Questions and answers on a 64-residue minibinder and its target

The target is the DUF3284 domain-containing protein from Ignavigranum ruoffiae.
Target sequence: MKITKTYSTTAEAYFDSILTSLRADYKRSTGKHLETNQQLTGLKYITSFGNKGTQQAEVEIVELIENQRYRAIISSNRGKQIITYDIDSLSPNQIRVNYEEIVEQTDFFTKWNYKLLSILFRKSLQKKMEAQLDFIFNKI
Starting binder sequence: MTKKEILEKFEKETEKIIKKFIDGEIKNWPADGHEFTYRLQDALAEFLKELLEEIMKENGIDPN

Folding the sequences together gives this model.
Amino acid sequence: MKITKTYSTTAEAYFDSILTSLRADYKRSTGKHLETNQQLTGLKYITSFGNKGTQQAEVEIVELIENQRYRAIISSNRGKQIITYDIDSLSPNQIRVNYEEIVEQTDFFTKWNYKLLSILFRKSLQKKMEAQLDFIFNKI
Amino acid sequence: MTKKEILEKFEKETEKIIKKFIDGEIKNWPADGHEFTYRLQDALAEFLKELLEEIMKENGIDPN
Repeated sequence: MKITKTYSTTAEAYFDSILTSLRADYKRSTGKHLETNQQLTGLKYITSFGNKGTQQAEVEIVELIENQRYRAIISSNRGKQIITYDIDSLSPNQIRVNYEEIVEQTDFFTKWNYKLLSILFRKSLQKKMEAQLDFIFNKI
Repeated sequence: MTKKEILEKFEKETEKIIKKFIDGEIKNWPADGHEFTYRLQDALAEFLKELLEEIMKENGIDPN
């Protein structure tokens, strides 16, 4: 599923906010900090969330193109999601963010259930993706 | 439960999940988005199970 949203900022600022959010999630989940010049493509870590860290997913950074693209795989016992942020500069202070979320499921019934979910809750899933894009923007 | 009650339970549960995420602050990016999708999937799966079981009972079929 895809959405597109425009923001009054630069590609550099938006992408730096993605990196800041990634570094914050890594620090919170592992207790370690990533060094400024550390290679982040191929990085894998377990992210913990909830009040006591009772839920876990693995984050793998599969593609990182400076000021242009962030792509990650988020995996849990429920399945795999591939998320992509693509940043296009429209003008010196206006960007377009293209967001894609691919949900991978191997079981036929879970695939059918997700197809039905995406029809019934299309607007809610779009609002969820918009909230994720806005989170990055609001951290600038 | 009646079919109406099963539907009302589903609508309340999904509204709660949506409101908690969209009106709430994202705390753990990107994992909170991953969880949202599966929470909705679970609610839909439970609804379909309950609805099927009620339809089977109405037709004299043991769902077990």
Every structure and every effect on binding described here is computed, a reasonable guess from a structure prediction model and not a laboratory measurement.

What happens when the starting binder takes four mutations together: p.Trp29His in the loop between its helices, and p.Ala31Trp, p.Glu35Phe and p.Tyr38Pro in helix 2?
Result: Predicted affinity falls by a large margin, so the starting design remains the running best. There, the binder's Trp29 packs on the target's Ser21, Leu22, Tyr70, Tyr85, Phe135 and Ile136 and hydrogen-bonds to Tyr85. Ala31 and Glu35 lie on Phe49, and Tyr38 lies on Arg78, Gly79 and Gln81. The model cannot place the variant reliably, so its new contacts cannot be read. Proline commonly disrupts a helix, which may contribute, but the four mutations are not separated.

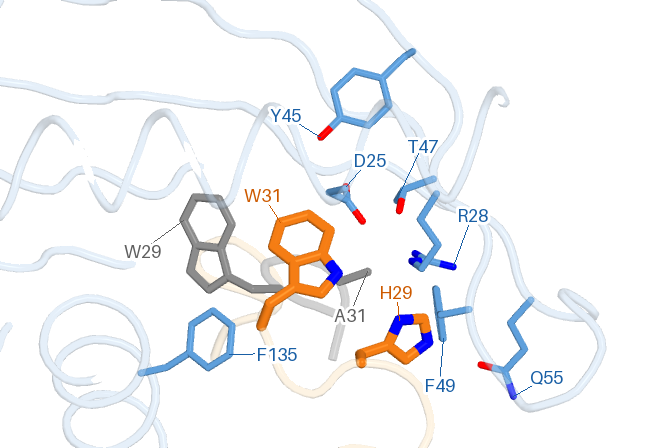
The p.Trp29His and p.Ala31Trp mutations laid onto the earlier design's pose, with old side chains in gray, new ones in orange and target residues including Arg28, Phe49 and Phe135 in blue. The close-ups each come from a single predicted structure, whose polar contacts are dashed; the text goes by what most predictions agree on, which may be fewer bonds.

How does the binder respond to a different set in helix 2: p.Ala31Val, p.His34Tyr, p.Glu35Asp and p.Tyr38Leu?
Result: This variant is predicted to strengthen binding and becomes the new running best, carrying all four mutations forward. Val31 adds the target's Thr47 to the Phe49 contact that Ala31 had. His34 packs on Ile74, Ser76 and Gln81; Tyr34 covers Phe49, Ile74, Gly79 and Gln81, and its side chain hydrogen-bonds to Ser76 and to the backbone of Ser76 and Gly79. Asp35 still touches Phe49, while Leu38 exchanges Gly79 and Gln81 for Phe49 and keeps Arg78. Tyrosine's larger aromatic ring probably suits this patch, though the gain belongs to the group as a whole.

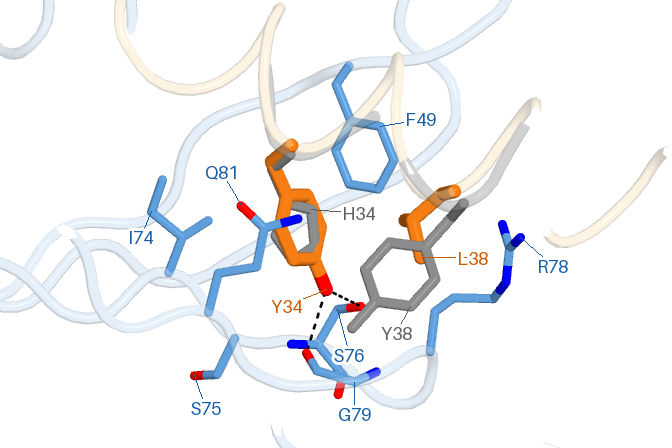
The p.His34Tyr and p.Tyr38Leu mutations beside the target's Phe49, Ile74, Ser76, Arg78, Gly79 and Gln81.

Next come p.Ile22Glu in helix 1, p.Ile26Ala and p.Asn28Tyr in the loop, and p.Asp35Tyr in helix 2. What do they do together?
Result: Computed binding goes down, and the running best is unchanged. Ile22 had packed on the target's Lys127 and Ile26 on Ala131, Gln132 and Phe135; Glu22 and Ala26 make no steady contact. Tyr28 gives up Asn28's contact and hydrogen bond with Arg28 and lies on Ala131 and Phe135 instead. Tyr35 keeps Phe49, adds Gly50 and hydrogen-bonds to the backbone of Asn51. Alanine is probably too small to replace Ile26's contacts, but no single mutation can be blamed.

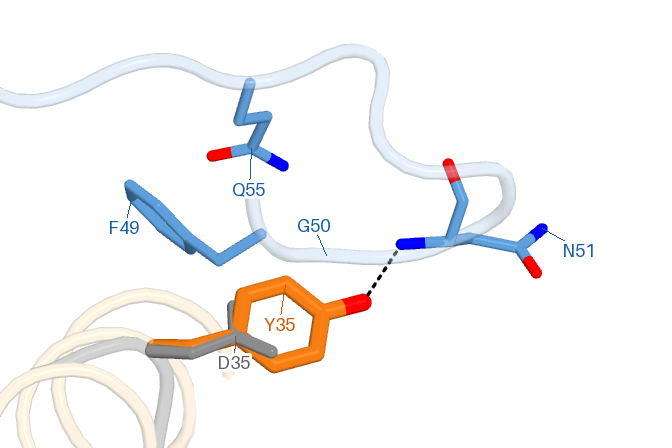
The p.Asp35Tyr mutation beside the target's Phe49, Gly50 and Asn51.

Does the loop prefer a positive charge at position 28, as in p.Asn28Arg alone?
Result: There is almost no change in predicted affinity, and the running best is kept as it was. Asn28 packs on the target's Arg28 and hydrogen-bonds to it. The binder's new arginine still packs there, now with two like charges close together, but its side chain also hydrogen-bonds to the backbone of Ser48. That new bond may offset the repulsion.

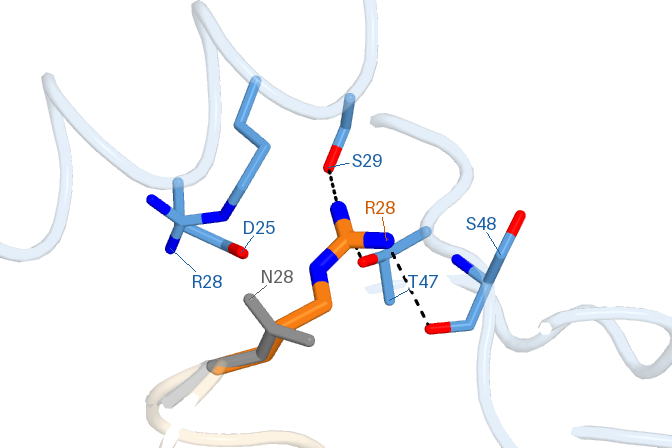
The p.Asn28Arg mutation beside the target's Arg28 and Ser48.

What if the greasy side chains are reshaped, with p.Phe10Leu in helix 1 and p.Leu40Met, p.Leu44Ile and p.Leu48Gln in helix 2?
Result: The variant is predicted to weaken binding and is not carried forward. Leu10 still packs on the target's Phe121, and Met40 still reaches Leu117 and Phe121. Ile44 keeps Asn113, Leu116 and Leu117 and adds Phe121, while Gln48 keeps Leu116, adds Phe109 and hydrogen-bonds to Asn113. Elsewhere, Ile18 loses Phe121 and Phe36 loses Leu125. The contacts at the mutated positions do not explain the decline.

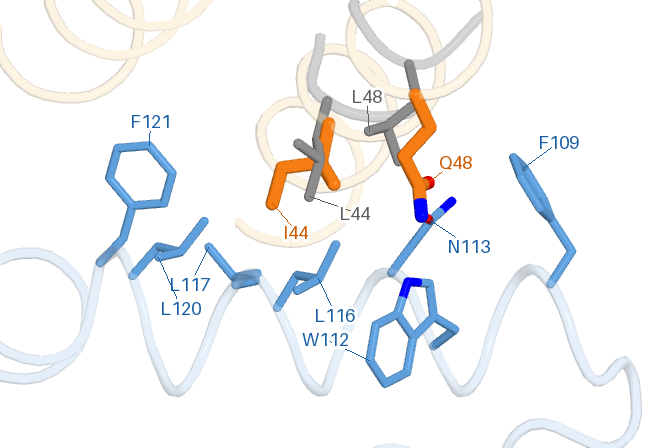
The p.Leu44Ile and p.Leu48Gln mutations beside the target's Phe109, Asn113, Leu116, Leu117 and Phe121.

Position 37, in the middle of helix 2, can be polar or greasy. What does p.Thr37Ile do by itself?
Result: Predicted affinity rises, and this single mutation joins the running best. Thr37 packs on the target's Tyr114 and hydrogen-bonds to Lys128. Ile37 gives up that bond but packs on Gln81, Tyr114 and Lys128. Tyr34 also settles more fully, touching Ser75 and Ser76 and gaining a backbone hydrogen bond to Gln81. The likely reason is that isoleucine's larger hydrocarbon side chain fills this spot better.

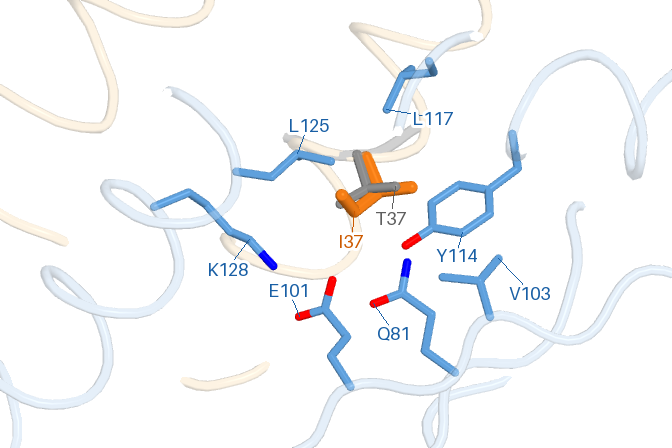
The p.Thr37Ile mutation beside the target's Gln81, Tyr114 and Lys128.

Helix 1 places Ile22 against a lysine. How does the polar p.Ile22Gln fare alone?
Result: Computed binding goes down, leaving the running best in place. Ile22 packs on the target's Lys127, whereas Gln22 makes only marginal contact with it. Tyr34 also loses Ser76 and its backbone hydrogen bond to Gln81, and Gln41 loses its bond to Gln105. Glutamine's polar end may suit packing along the lysine less well than isoleucine's hydrocarbon surface.

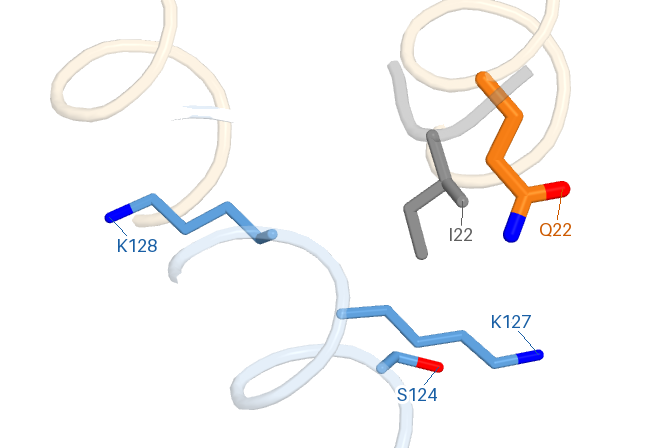
The p.Ile22Gln mutation beside the target's Lys127 and Lys128.

What follows from p.Phe10Leu in helix 1 combined with p.Phe36Tyr, p.Leu38Tyr and p.Leu44Val in helix 2?
Result: This variant is predicted to weaken binding greatly, so it is set aside. In the running best, Phe10 packs on the target's Phe121, Phe36 on Lys128, Leu38 on Phe49 and Arg78, and Leu44 on Asn113, Leu116 and Leu117. With all four changed, the model gives no trustworthy placement, so there are no new contacts to interpret and no way to tell which mutation matters most.

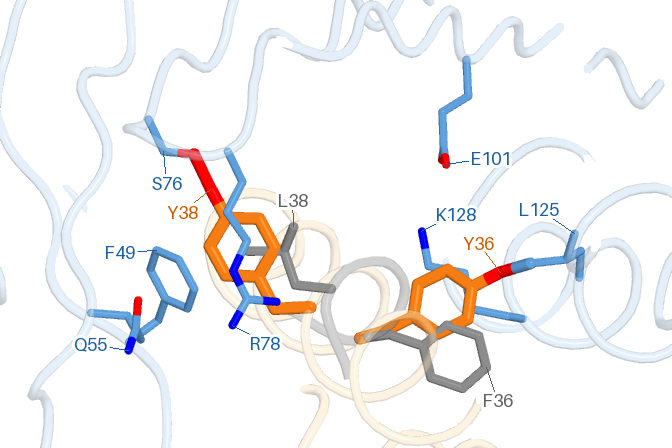
The p.Leu38Tyr and p.Phe36Tyr mutations beside the target's Phe49, Arg78, Leu125 and Lys128.

How does the binder take p.Ile26Leu in the loop along with p.Phe36Tyr, p.Asp42Gly and p.Ala45Phe in helix 2?
Result: Predicted affinity falls sharply, and the running best stands. Leu26 keeps the target's Gln132 and Phe135 and adds Ala131; Tyr36 keeps Lys128 and adds Leu125; Phe45 stays on Phe109, as Ala45 was. Asp42, however, forms a salt bridge with Arg78, and Gly42 touches nothing steadily. Losing that charge pairing is a plausible part of the drop, though the mutations came together.

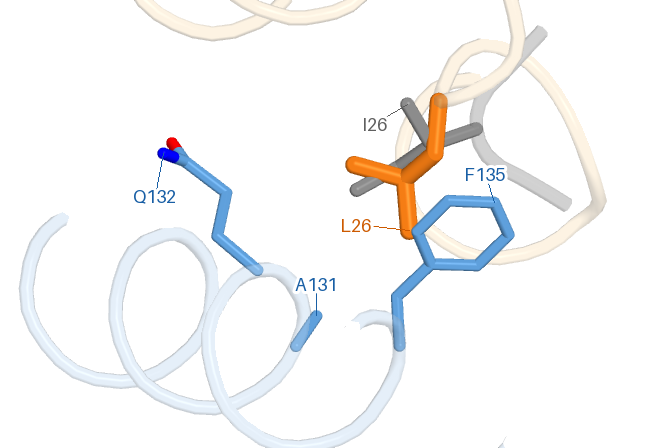
The p.Ile26Leu mutation beside the target's Ala131, Gln132 and Phe135.

Now p.Phe21Asp in helix 1 is joined by p.Gly33Arg, p.Tyr34Thr and p.Ala45Met in helix 2. What is the effect?
Result: Computed binding goes down by a wide margin, and none of the four is kept. Phe21 had packed on the target's Lys128 and Gln132; Asp21 hardly meets Lys128. Gly33's backbone hydrogen bond to Lys128 gives way to an arginine that forms a salt bridge with Glu101, packs on Leu125, Met129 and Gln132, and hydrogen-bonds to the backbone of Leu125. Tyr34's broad set of contacts shrinks to Gln81 alone, and residue 45 moves from Phe109 to Asn113. Threonine is much smaller than tyrosine, which probably hurts, but its share is unknown.

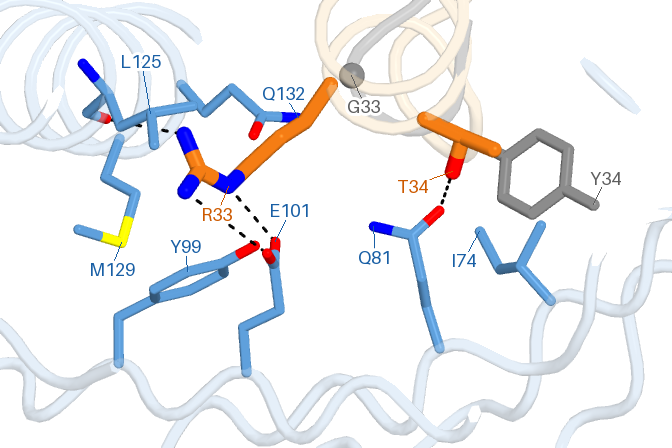
The p.Tyr34Thr and p.Gly33Arg mutations beside the target's Ile74, Gln81, Glu101, Leu125 and Gln132.

Arg39 in helix 2 reaches toward Asn51 of the target. What does p.Arg39Gln change?
Result: Predicted affinity holds about level, and the running best keeps its arginine. Arg39 hydrogen-bonds to Asn51, and Gln39 makes no steady contact with the target. Tyr34 also loses its contact with Ser76. The arginine's bond may simply contribute little to the prediction.

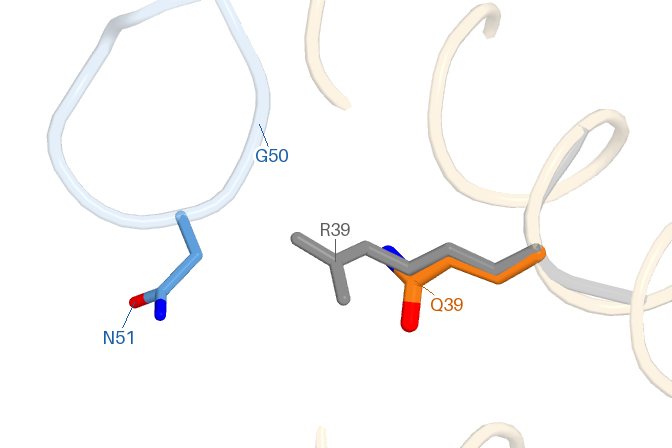
The p.Arg39Gln mutation beside the target's Gly50 and Asn51.

Near the start of helix 1, how does p.Phe10Val do as a lone mutation?
Result: The variant is predicted to weaken binding severely, and the running best does not change. Phe10 packs on the target's Phe121, while Val10 only grazes it. Ile18 also loses Phe121, Pro30 loses Ile83, and Gln41 loses its hydrogen bond to Gln105. Valine is smaller and has no aromatic ring, so it probably cannot cover Phe121 as well.

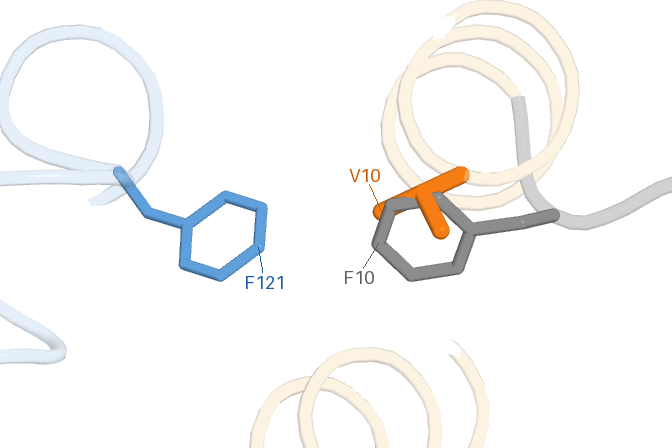
The p.Phe10Val mutation beside the target's Phe121.

What comes of p.Phe21Met in helix 1 with p.Leu40Phe, p.Ala45Ser and p.Leu48Val in helix 2?
Result: A large drop in predicted affinity follows, so the running best is retained. Phe21's packing on the target's Lys128 and Gln132 dwindles to a faint touch on Lys128. Phe40 keeps Leu117 and adds Phe121 and Ser124, while Ser45 trades Phe109 for a hydrogen bond to Asn113. Leu48 was already at the edge of Leu116, and Val48 misses it. Ile18 and Tyr34 lose contacts too. The weaker cover from position 21 may matter, but the group hides each mutation's part.

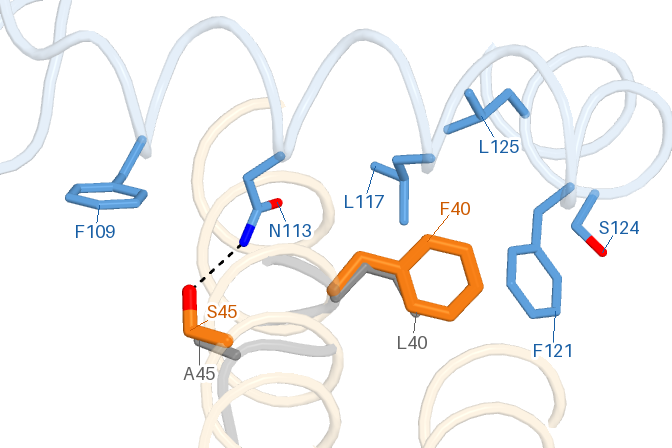
The p.Leu40Phe and p.Ala45Ser mutations beside the target's Phe109, Asn113, Leu117, Phe121 and Ser124.

Can a smaller greasy residue stand in for the loop's tryptophan, as in p.Trp29Ile alone?
Result: The mutation is predicted to weaken binding, and Trp29 stays in the running best. The tryptophan touches the target's Ser21, Leu22, Tyr70, Tyr85, Phe135 and Ile136 and hydrogen-bonds to Tyr85. Ile29 keeps only Phe135 from that set and adds Gln132. Isoleucine is smaller and cannot make a side-chain hydrogen bond, which likely accounts for much of the loss.

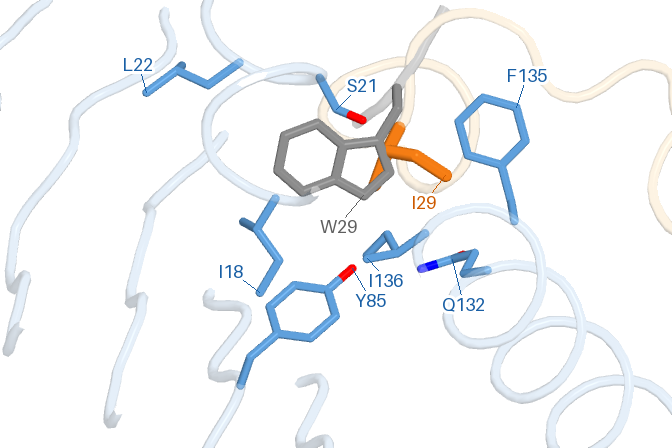
The p.Trp29Ile mutation beside the target's Ser21, Leu22, Tyr85, Gln132, Phe135 and Ile136.

Thr14 in helix 1 also faces Phe121. What does the small trim p.Thr14Ser do?
Result: Computed binding is essentially unchanged, and the running best keeps Thr14. Both residues pack on the target's Phe121, and Leu40 gains a contact with it in the variant. Serine differs from threonine by just one methyl group, which fits so small an effect.

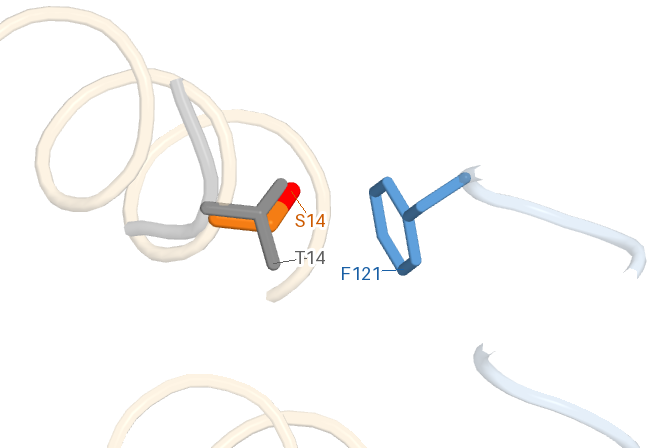
The p.Thr14Ser mutation beside the target's Phe121.

How do p.Glu25Asp in the loop and p.Phe36Leu, p.Arg39Ala and p.Leu44Asn in helix 2 act together?
Result: Predicted affinity falls, and the running best is untouched. Residue 25 has no steady contact before or after, and Leu36 still packs on the target's Lys128. Ala39 loses the hydrogen bond to Asn51. Asn44 keeps Asn113 and Leu117 but loses Leu116. A polar side chain probably suits that leucine-rich surface poorly, although this variant does not isolate it.

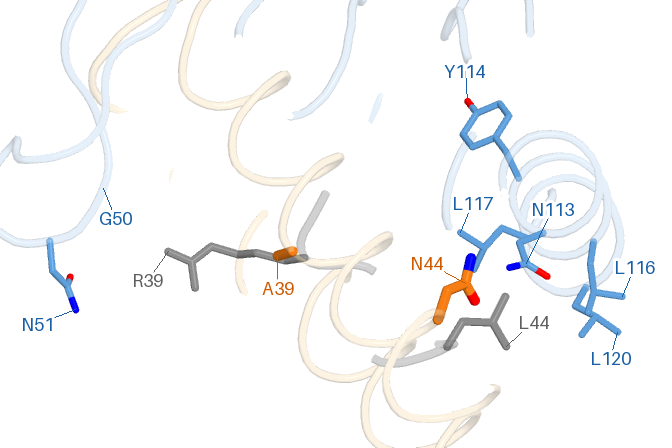
The p.Leu44Asn and p.Arg39Ala mutations beside the target's Asn51, Asn113, Leu116 and Leu117.

What is the combined effect of p.Phe10Tyr in helix 1, p.Trp29Val in the loop, and p.Arg39Asn and p.Leu44Phe in helix 2?
Result: The variant is predicted to weaken binding by a large amount, and the running best remains. Tyr10 still packs on the target's Phe121. Val29 holds on to Phe135 and Ile136 and makes a backbone hydrogen bond to Ser21, but loses Leu22, Tyr70 and Tyr85. Asn39 no longer reaches Asn51, and Phe44 leaves Asn113 while adding Leu120 and Phe121. Valine's small size at position 29 is a likely contributor, not a proven one.

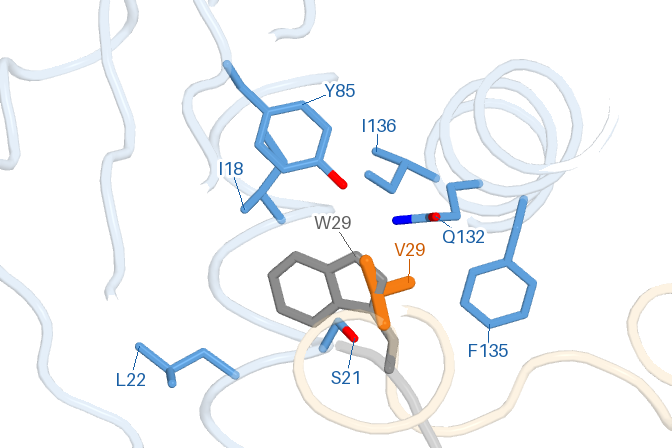
The p.Trp29Val mutation beside the target's Ser21, Leu22, Tyr85, Phe135 and Ile136.

And what if p.Thr14Ser and p.Ile22Val in helix 1, p.Ile26Val in the loop and p.Ile37Thr in helix 2 are made at once?
Result: Computed binding goes down, and the running best carries on unaltered. Ser14 and Val22 keep their contacts with the target's Phe121 and Lys127, and Val26 swaps Gln132 for Ala131 while holding Phe135. Thr37 regains the hydrogen bond to Lys128 but loses the packing on Gln81 and Lys128, and Tyr34 loses Ser75, Ser76 and its backbone bond to Gln81. The return to threonine, the reverse of a mutation that helped alone, may explain much of this.

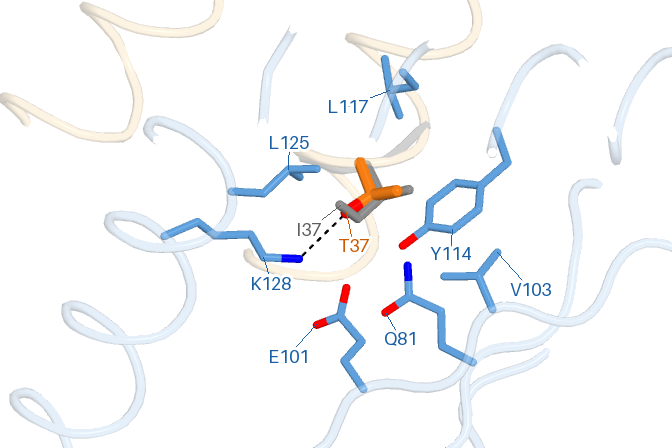
The p.Ile37Thr mutation beside the target's Gln81, Tyr114 and Lys128.

Which design is the overall best? It is the starting binder with p.Ala31Val, p.His34Tyr, p.Glu35Asp, p.Thr37Ile and p.Tyr38Leu, and it is predicted to bind far more strongly than the start.
Final binder sequence: MTKKEILEKFEKETEKIIKKFIDGEIKNWPVDGYDFILRLQDALAEFLKELLEEIMKENGIDPN

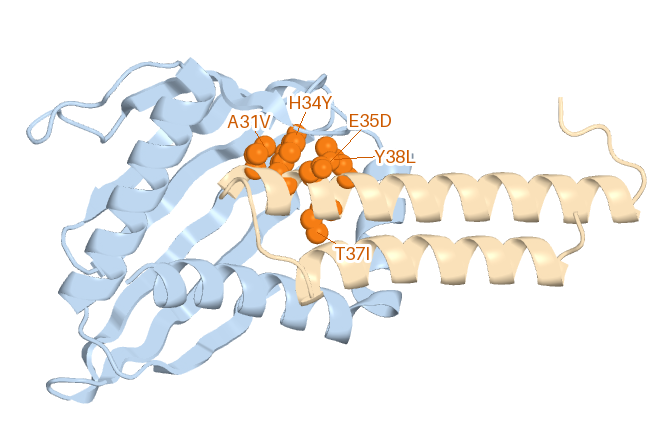
The whole final complex, with the target in pale blue, the binder in pale orange and the side chains that differ from the start as orange spheres.

What does this target want from a binder? The predictions favor a large aromatic residue at the two ends of the contact made by helix 1 and the loop. Phe10 covers the target's Phe121, and valine there costs a great deal by itself. Trp29 fills the pocket around Leu22, Tyr85, Phe135 and Ile136, and isoleucine alone is a poor substitute.

Between them, position 22 favors a greasy side chain along Lys127, since glutamine alone weakens the prediction. In helix 2, position 37 favors isoleucine over threonine beside Gln81, Tyr114 and Lys128. Tyrosine at position 34 suits the patch from Phe49 to Gln81, with less certainty, because it was only ever changed in company. The same doubt covers Asp42, whose salt bridge with Arg78 seems worth keeping, and Leu44, where every replacement came in a losing group.

Some positions are forgiving: serine at 14, arginine at 28 and glutamine at 39 each leave the prediction about level when made alone. What the predictions advise against is shrinking Phe10 or Trp29, putting a polar side chain at position 22, and assuming that a new contact or hydrogen bond guarantees a gain, since several weaker variants made new ones.